Q: The target is the bacterial ribonuclease VapC: MKLYLDTSALVKLYVEEDGSFTIREAVAGAETVATSAIAYVEARATFARRRRERRLSRSEHDHTIRELEADWEHYVALEVTSGLIRRAAELAEAHALRAYDAIHLASAKLLRERVREPILFAAWDSNLLTAAKREGLNLVRVG

The starting design is a 63-residue minibinder: MRDVKVVQDDEWIYVYLDGKQILKVNKKMLKLFLRMARRYFKEFAGEGEIEFYIRELKAIARQ

This is the structural model for those sequences.
């Protein structure tokens, strides 16, 4: 099974919270774990925000950065090309998505095209999940 | 210590606890999974079993 993680799902591998076991289980069953290259900066911004909000200690923040860096070479990180951006713009319009959500959806669709297999999509935003289902992706989390 | 077993084929690693499969992981993703493996196995087993699984998975990752 090929697994695509948006940033909301990806961060659960580094910060223990609701849904973390579900994503670890999905990774265990996956032949490939993919995301967008933009997920790196999104995740780093999320960790920094949680540190500023004191939801991560300084040592926890440093640890998550080290873990993400060590893992990054093992993800298939899809590049954000100008062509992908144009596809994302269409999805954003069609599904009322935020820009980064549309980039993730376009990236997951591109992965499906490249591997010619069903893709399991993981995210925690309900609007993005609804759009992914409408675009024919299988979901890790339903409901 | 409960009955533990780790076996592999060319592509996959299979982990058993008391004869029940608790993990199937692709060798290509093994290094990624190893970072989270302790947290995963804590849902199933105690420290003795976990240490056995981690040792076996690390040995496979070095191949």
């Amino acid at each position: 099974m090929k697994l695509y993680l948006d940033t909301s799902a990806l961060v659960k591998l580094y910060v223990e919270e609701d849904g973390s076991f579900t994503i670890r289980e999905a990774v265990a069953g996956a032949e490939t774990v993919a995301t967008s290259a933009i997920a790196y900066v999104e995740a780093r911004a999320t960790f920094a925000r949680r540190r500023r909000e004191r939801r991560l200690s300084r040592s926890e923040h440093d640890h998550t950065i080290r873990e993400l860096e060590a893992d990054w070479e093992h993800y298939v990180a899809l590049e954000v090309t100008s062509g992908l951006i144009r596809r994302a713009a269409e999805l954003a319009e069609a599904h009322a998505l935020r820009a980064y959500d549309a980039i993730h959806l376009a990236s997951a669709k591109l992965l499906r095209e490249r591997v010619r297999e069903p893709i399991l999509f993981a995210a925690w935003d309900s609007n993005l999940l609804t759009a992914a289902k409408r675009e024919g992706l299988n979901l890790v989390r339903v409901g | 210590m409960r009955d533990v077993k780790v076996v592999q084929d060319d592509e996959w690693i299979y982990v058993y606890l008391d004869g029940k499969q608790i993990l199937k992981v692709n060798k290509k993703m093994l290094k990624l999974f190893l970072r989270m493996a302790r947290r995963y196995f804590k849902e199933f087993a105690g420290e003795g079993e976990i240490e056995f699984y981690i040792r076996e998975l690390k040995a496979i990752a070095r191949q």

How does it sit on the target?

A: The structures and binding outcomes here are all computer predictions, not measurements. The binder lays its first helix across a mostly helical surface. Its Leu32 and Met36 meet a hydrophobic patch around target Val27, Arg35 reaches two acidic residues, and Tyr40 and Phe44 rest on target Phe21. Two binder strands touch the target loop at Glu31.

Q: With that as the baseline, what do the binder mutations Phe33Leu and Arg35Glu do?

A: Both are in the first helix. Phe33 touches target Ala28, while Arg35 forms salt bridges with target Glu67 and Asp71, lies against Tyr14 and hydrogen-bonds to the Leu13 backbone. Predicted binding is greatly reduced, and no reliable pose emerges. The two acids probably repel the new glutamate.

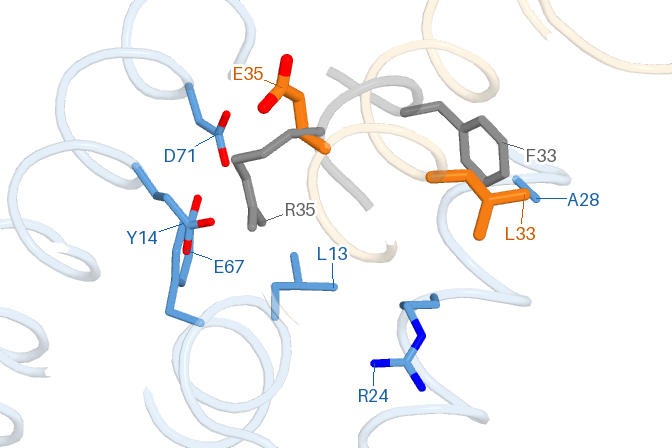
Arg35Glu and Phe33Leu on the baseline pose, with old side chains gray, new ones orange and target residues, including Ala28, Glu67 and Asp71, blue. In every panel, a dashed line is a polar contact in that particular model; the discussion ignores those that don't recur across predictions.

Q: What about Met36Pro with Phe44Leu?

A: On the same helix, Met36 contacts target Leu13, Arg24 and Val27, and Phe44 meets target Phe21. Predicted binding is sharply reduced, leaving the placement uncertain. Proline lacks a backbone hydrogen-bond donor and may disrupt the helix.

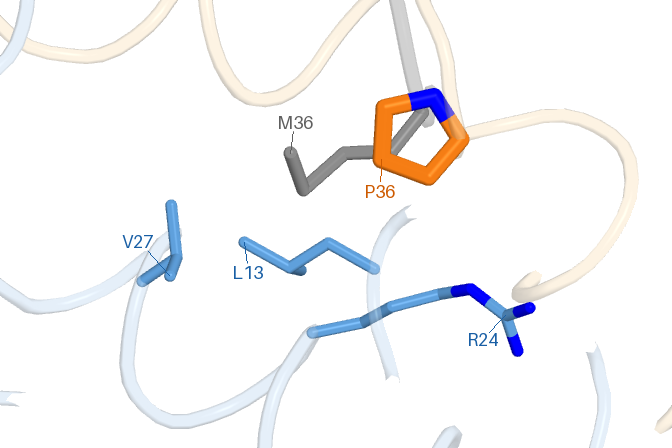
Met36Pro beside target Leu13, Arg24 and Val27.

Q: And Arg35Tyr with Glu43Trp?

A: Arg35 pairs with the target's acids, and Glu43, farther along the helix, touches target Phe21. This mutant has greatly reduced predicted binding and no dependable pose. Neutral tyrosine cannot form the salt bridges, which may contribute.

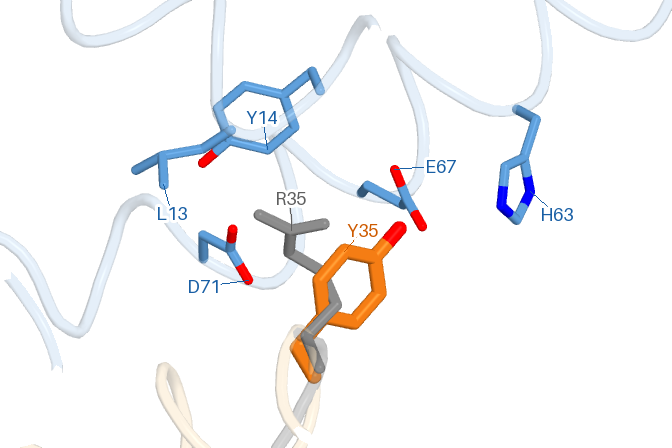
Arg35Tyr on the baseline pose, near target Glu67 and Asp71.

Q: How does Leu32Asn with Arg35Trp fare?

A: Leu32 nestles among target Val27, Val33, Asp71, His74 and Tyr75, one helical turn from the salt-bridging Arg35. Predicted binding is again much reduced. The new contacts are uncertain, but the pair plausibly sacrifices both hydrophobic packing and charge pairing.

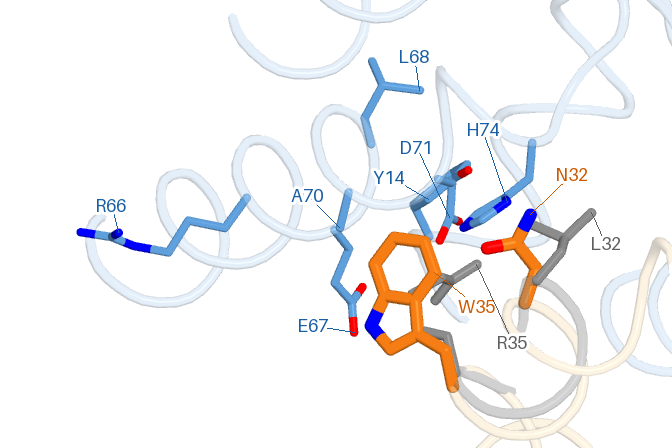
Arg35Trp and Leu32Asn on the baseline pose, near target Glu67, Asp71 and His74.

Q: Suppose Leu32Asn comes with Arg39Gln?

A: Leu32 fills that same niche, while Arg39 on the helix lies against target Arg24, a like charge. Predicted binding is reduced, with no trustworthy pose. Any relief from repulsion seems outweighed by putting a polar amide in largely hydrophobic surroundings.

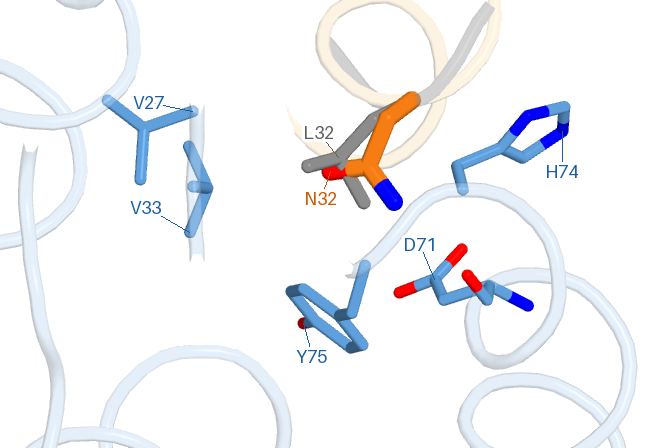
Leu32Asn on the baseline pose, among target Val27, Val33 and Tyr75.

Q: What happens with Asn26His and Arg39Lys?

A: Asn26, on the third strand, touches target Glu31, and Arg39 adjoins target Arg24. Predicted binding is improved, and this mutant becomes the baseline. Both new residues keep those partners, though Leu32 loses touch with target Val33. Lysine may hold its charge more comfortably near Arg24, or histidine may fit the loop better; neither mutation is isolated.

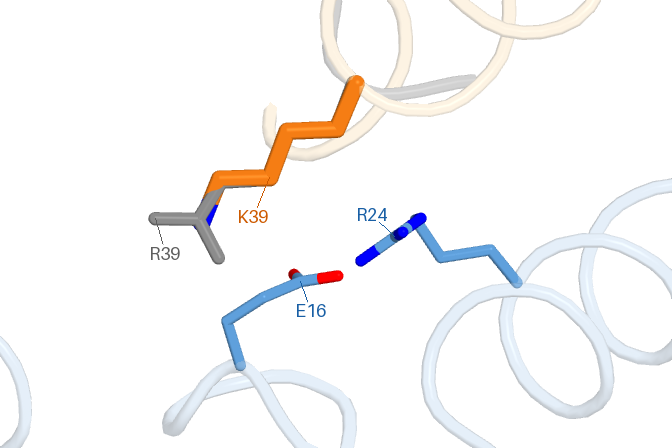
Arg39Lys with target Glu16 and Arg24.

Q: From there, what of His26Gln with Leu32His?

A: His26 meets target Glu31, and Leu32 contacts target Val27, Asp71, His74 and Tyr75. Predicted binding is greatly reduced, and the binder cannot be placed reliably. A polar histidine ring probably suits the niche less well than leucine.

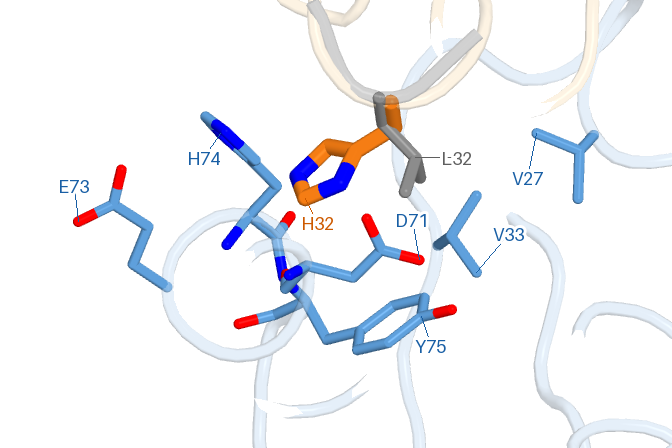
Leu32His on the baseline pose, among target Val27, His74 and Tyr75.

Q: And Phe33Val with Glu43Asp?

A: Phe33 covers target Ala28, and Glu43 touches target Phe21. The pair leaves predicted binding much reduced and the pose unresolved. Both replacements are shorter and less favorable in helices, so reach or helix stability may suffer.

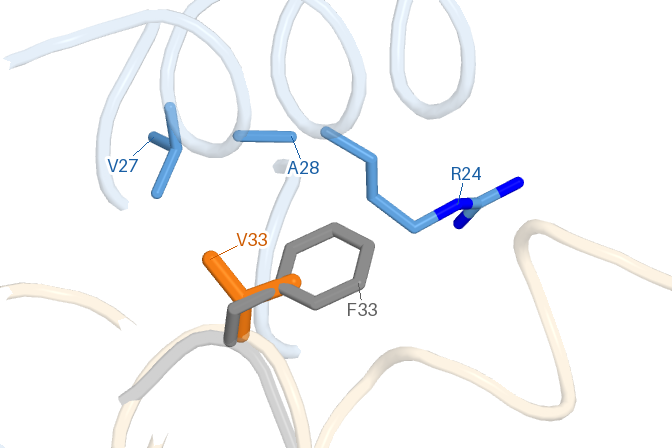
Phe33Val near target Arg24, Val27 and Ala28.

Q: What do Leu23Tyr and Arg35Leu give?

A: Leu23, on the third strand, touches target Ala28, while Arg35 holds the target's acidic pair. Predicted binding is sharply reduced, without a clear pose. Leucine cannot replace arginine's polar bonds, and tyrosine might crowd the alanine.

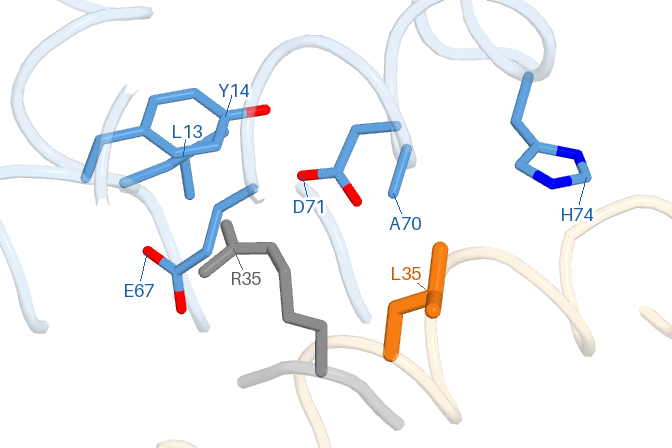
Arg35Leu near target Tyr14, Glu67 and Asp71.

Q: How about Lys31Arg with Glu43Gln?

A: Lys31, early in the helix, rests on target His74, and Glu43 on target Phe21. Predicted binding is reduced. Both replacements keep those contacts, but the binder's Tyr40 and Phe44 come away from Phe21, and that lost aromatic packing may explain the decline.

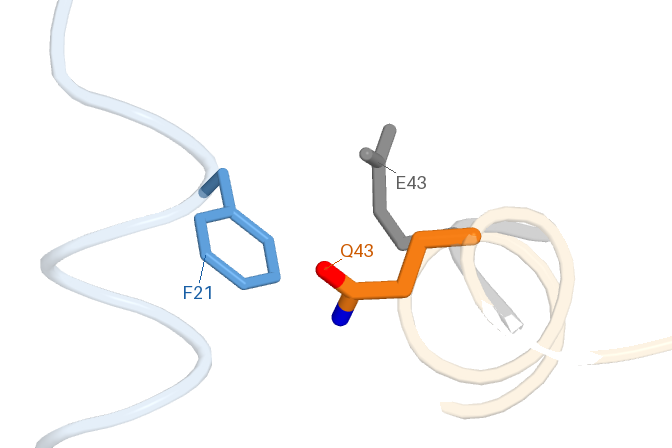
Glu43Gln beside target Phe21.

Q: And Leu32Asn with Phe44Tyr?

A: Leu32 sits by target Val27 and Tyr75, and Phe44 by target Phe21. Predicted binding is greatly reduced, and the arrangement is unclear. Asparagine at 32 has now lost with three different companions, which suggests the leucine matters.

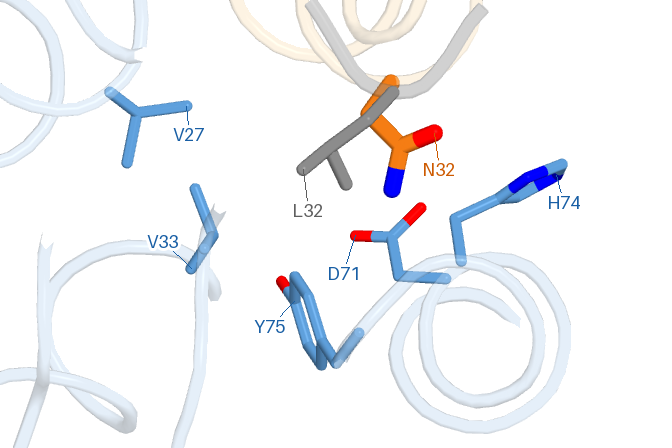
Leu32Asn among target Val27, His74 and Tyr75.

Q: What follows from Lys24Ser and Tyr40Glu?

A: The binder's Lys24, on the third strand, only grazes target Ala28 and Gly29. Tyr40, on the helix, lies against target Phe21 and Glu25. Predicted binding is much reduced, with no settled pose. Glutamate removes an aromatic ring and probably repels Glu25.

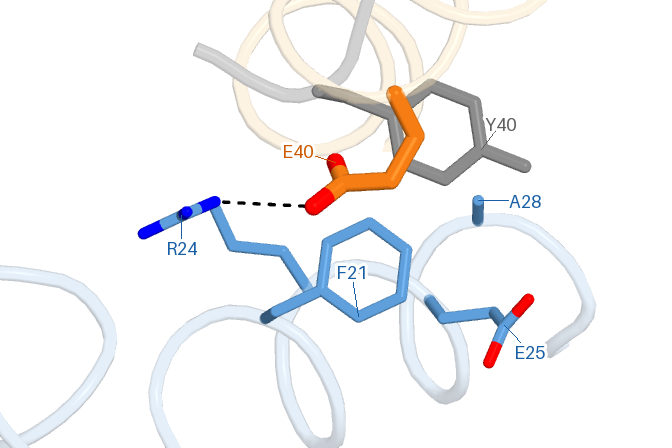
Tyr40Glu near target Phe21, Arg24 and Glu25.

Q: What about Met29Thr with Glu43Arg?

A: Met29, in the loop before the helix, touches target Val33, and Glu43 touches target Phe21. Predicted binding is greatly improved, making this the baseline. Thr29 hydrogen-bonds to the backbone of target Val27 and Ala30 and contacts Glu31, while Arg43 stays on Phe21. The binder's His26 gains a backbone-to-backbone hydrogen bond with target Ala28, and its Lys28 meets target Glu31 as Trp12 leaves it. Threonine's small, hydroxyl-bearing side chain plausibly draws the loops together, though Arg43 may also help.

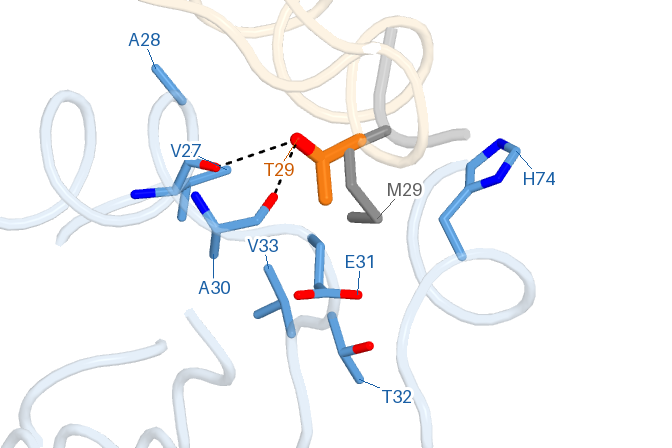
Met29Thr with target Val27, Ala28, Ala30 and Glu31.

Q: How do Trp12His and Met36Tyr compare with that?

A: Trp12, on the second strand, now touches target Gly29, and Met36 contacts target Leu13, Arg24 and Val27. Predicted binding is sharply reduced. Tyr36 keeps those neighbors and His12 hydrogen-bonds to target Glu31, but the binder shifts, pulling its Leu23, Val25 and His26 off target Ala28. Tyrosine's bulk may be responsible.

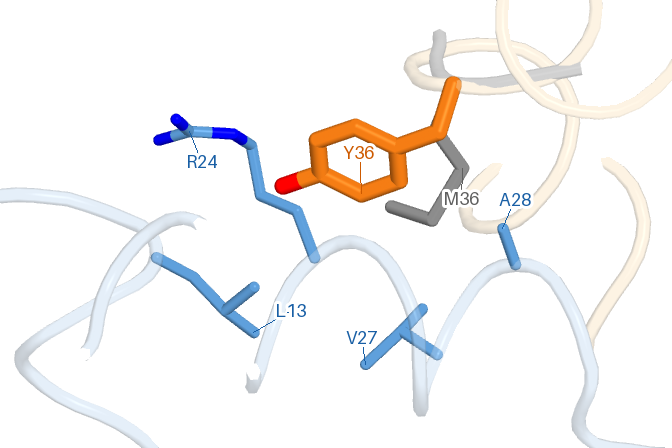
Met36Tyr near target Leu13, Arg24 and Val27, with the old binder laid onto the new pose.

Q: And Lys39Gln with Tyr40Lys?

A: In this baseline, Lys39 lies near the like charge of target Arg24. Tyr40 contacts target Phe21 and Arg24 and hydrogen-bonds to Glu25. Predicted binding is greatly reduced. Gln39 still touches Arg24 and Lys40 forms a salt bridge with Glu25, but the binder moves and its Leu23 and Val25 leave target Ala28. The new charge pair apparently cannot replace the ring's packing.

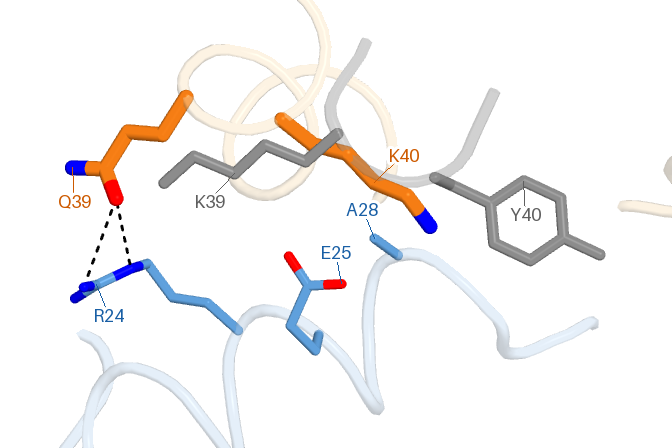
Tyr40Lys and Lys39Gln near target Arg24 and Glu25, with the old binder laid onto the new pose.

Q: What do Leu23Asp and Arg43Met do?

A: Leu23 rests on target Ala28, and Arg43 on target Phe21. The result is much reduced predicted binding, with no credible placement. Burying aspartate's charge against alanine, near target Glu25, is probably costly.

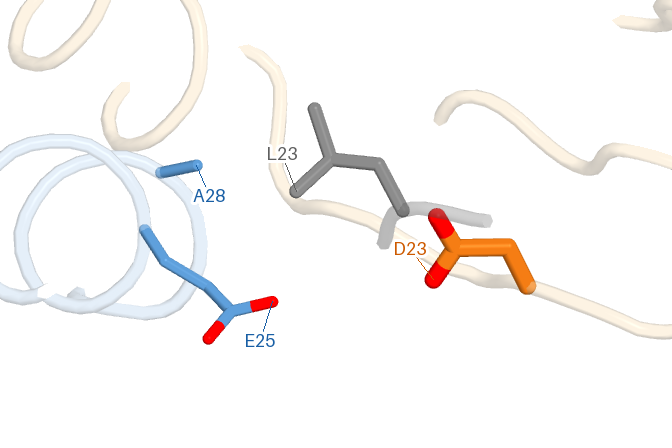
Leu23Asp on the baseline pose, near target Glu25 and Ala28.

Q: How does Tyr40Ile with Arg43Glu fare?

A: Tyr40 spans target Phe21, Arg24 and Glu25, and Arg43 shares Phe21. Predicted binding is strongly reduced. Ile40 keeps its neighbors without the hydrogen bond, and Glu43 forms a salt bridge with target Arg24. The binder again slides, losing strand packing on target Ala28, which may outweigh the new bridge.

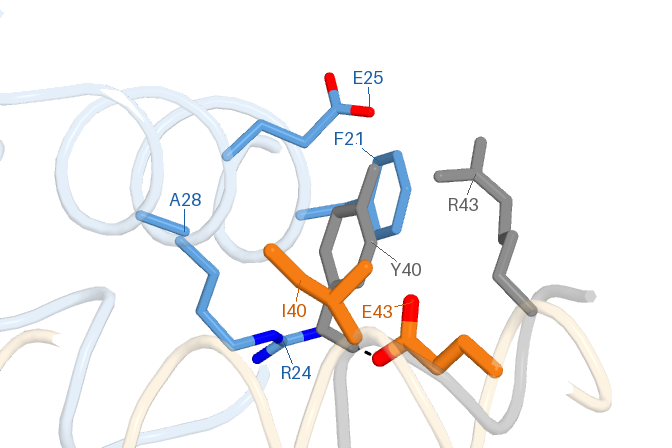
Tyr40Ile and Arg43Glu with target Phe21, Arg24 and Glu25.

Q: And Phe33Ile with Arg35Ile?

A: Phe33 covers target Ala28, and Arg35 bridges target Glu67 and Asp71. Predicted binding is greatly reduced, and the pose is in doubt. Losing the salt bridges likely hurts, and two beta-branched residues may also weaken the helix.

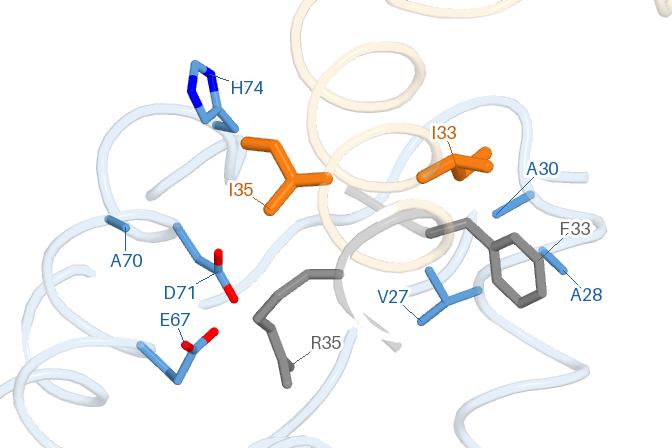
Arg35Ile and Phe33Ile near target Ala28, Glu67 and Asp71.

Q: What about His26Asn with Thr29Met?

A: These restore two starting residues. His26 bonds to the backbone of target Ala28, and Thr29 to that of target Val27 and Ala30. Predicted binding is sharply reduced. Asn26 keeps its backbone bond, but Met29 rests against target Thr32 and Val33 without threonine's hydrogen bonds. That points to Thr29, though both positions change, and suggests Arg43 cannot sustain the earlier gain alone.

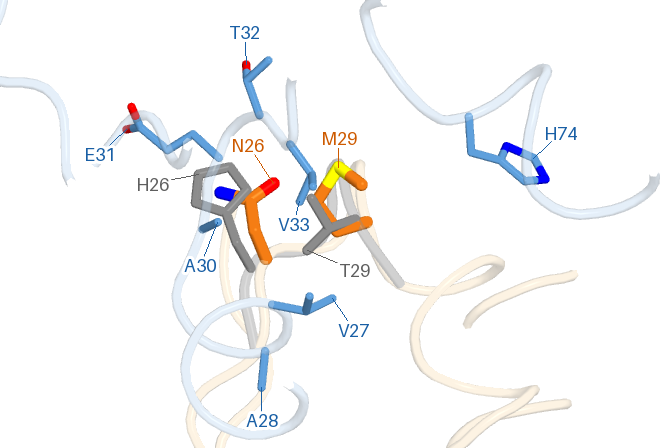
Thr29Met and His26Asn with target Val27, Ala28, Ala30 and Val33.

Q: Which design is best overall?

A: The one carrying Asn26His, Met29Thr, Arg39Lys and Glu43Arg, whose predicted binding is greatly improved over the start, with a confidently modelled interface: MRDVKVVQDDEWIYVYLDGKQILKVHKKTLKLFLRMARKYFKRFAGEGEIEFYIRELKAIARQ

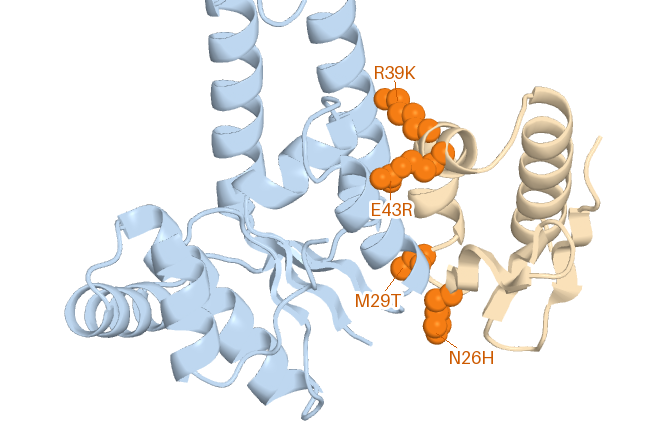
The final complex, with the target pale blue, the binder pale orange and side chains that differ from the start as orange spheres.

Q: So what does this target want from a binder?

A: The mutations come in pairs, so individual roles are inferred. Along the binder's helix, the predictions favor hydrophobic Leu32, Phe33 and Met36, arginine at 35 for target Glu67 and Asp71, and aromatic Tyr40 and Phe44 against target Phe21, accompanied by Lys39 and Arg43. Beside the helix, they favor a small hydrogen-bonding threonine at 29 and a strand held against target Ala28 by Leu23, Val25 and the His26 backbone.

They disfavor polar residues at 32, neutral or acidic ones at 35, proline or tyrosine at 36, and charges at 23 or 40. They also weigh against gaining a salt bridge at the expense of the packing around target Phe21 and Ala28.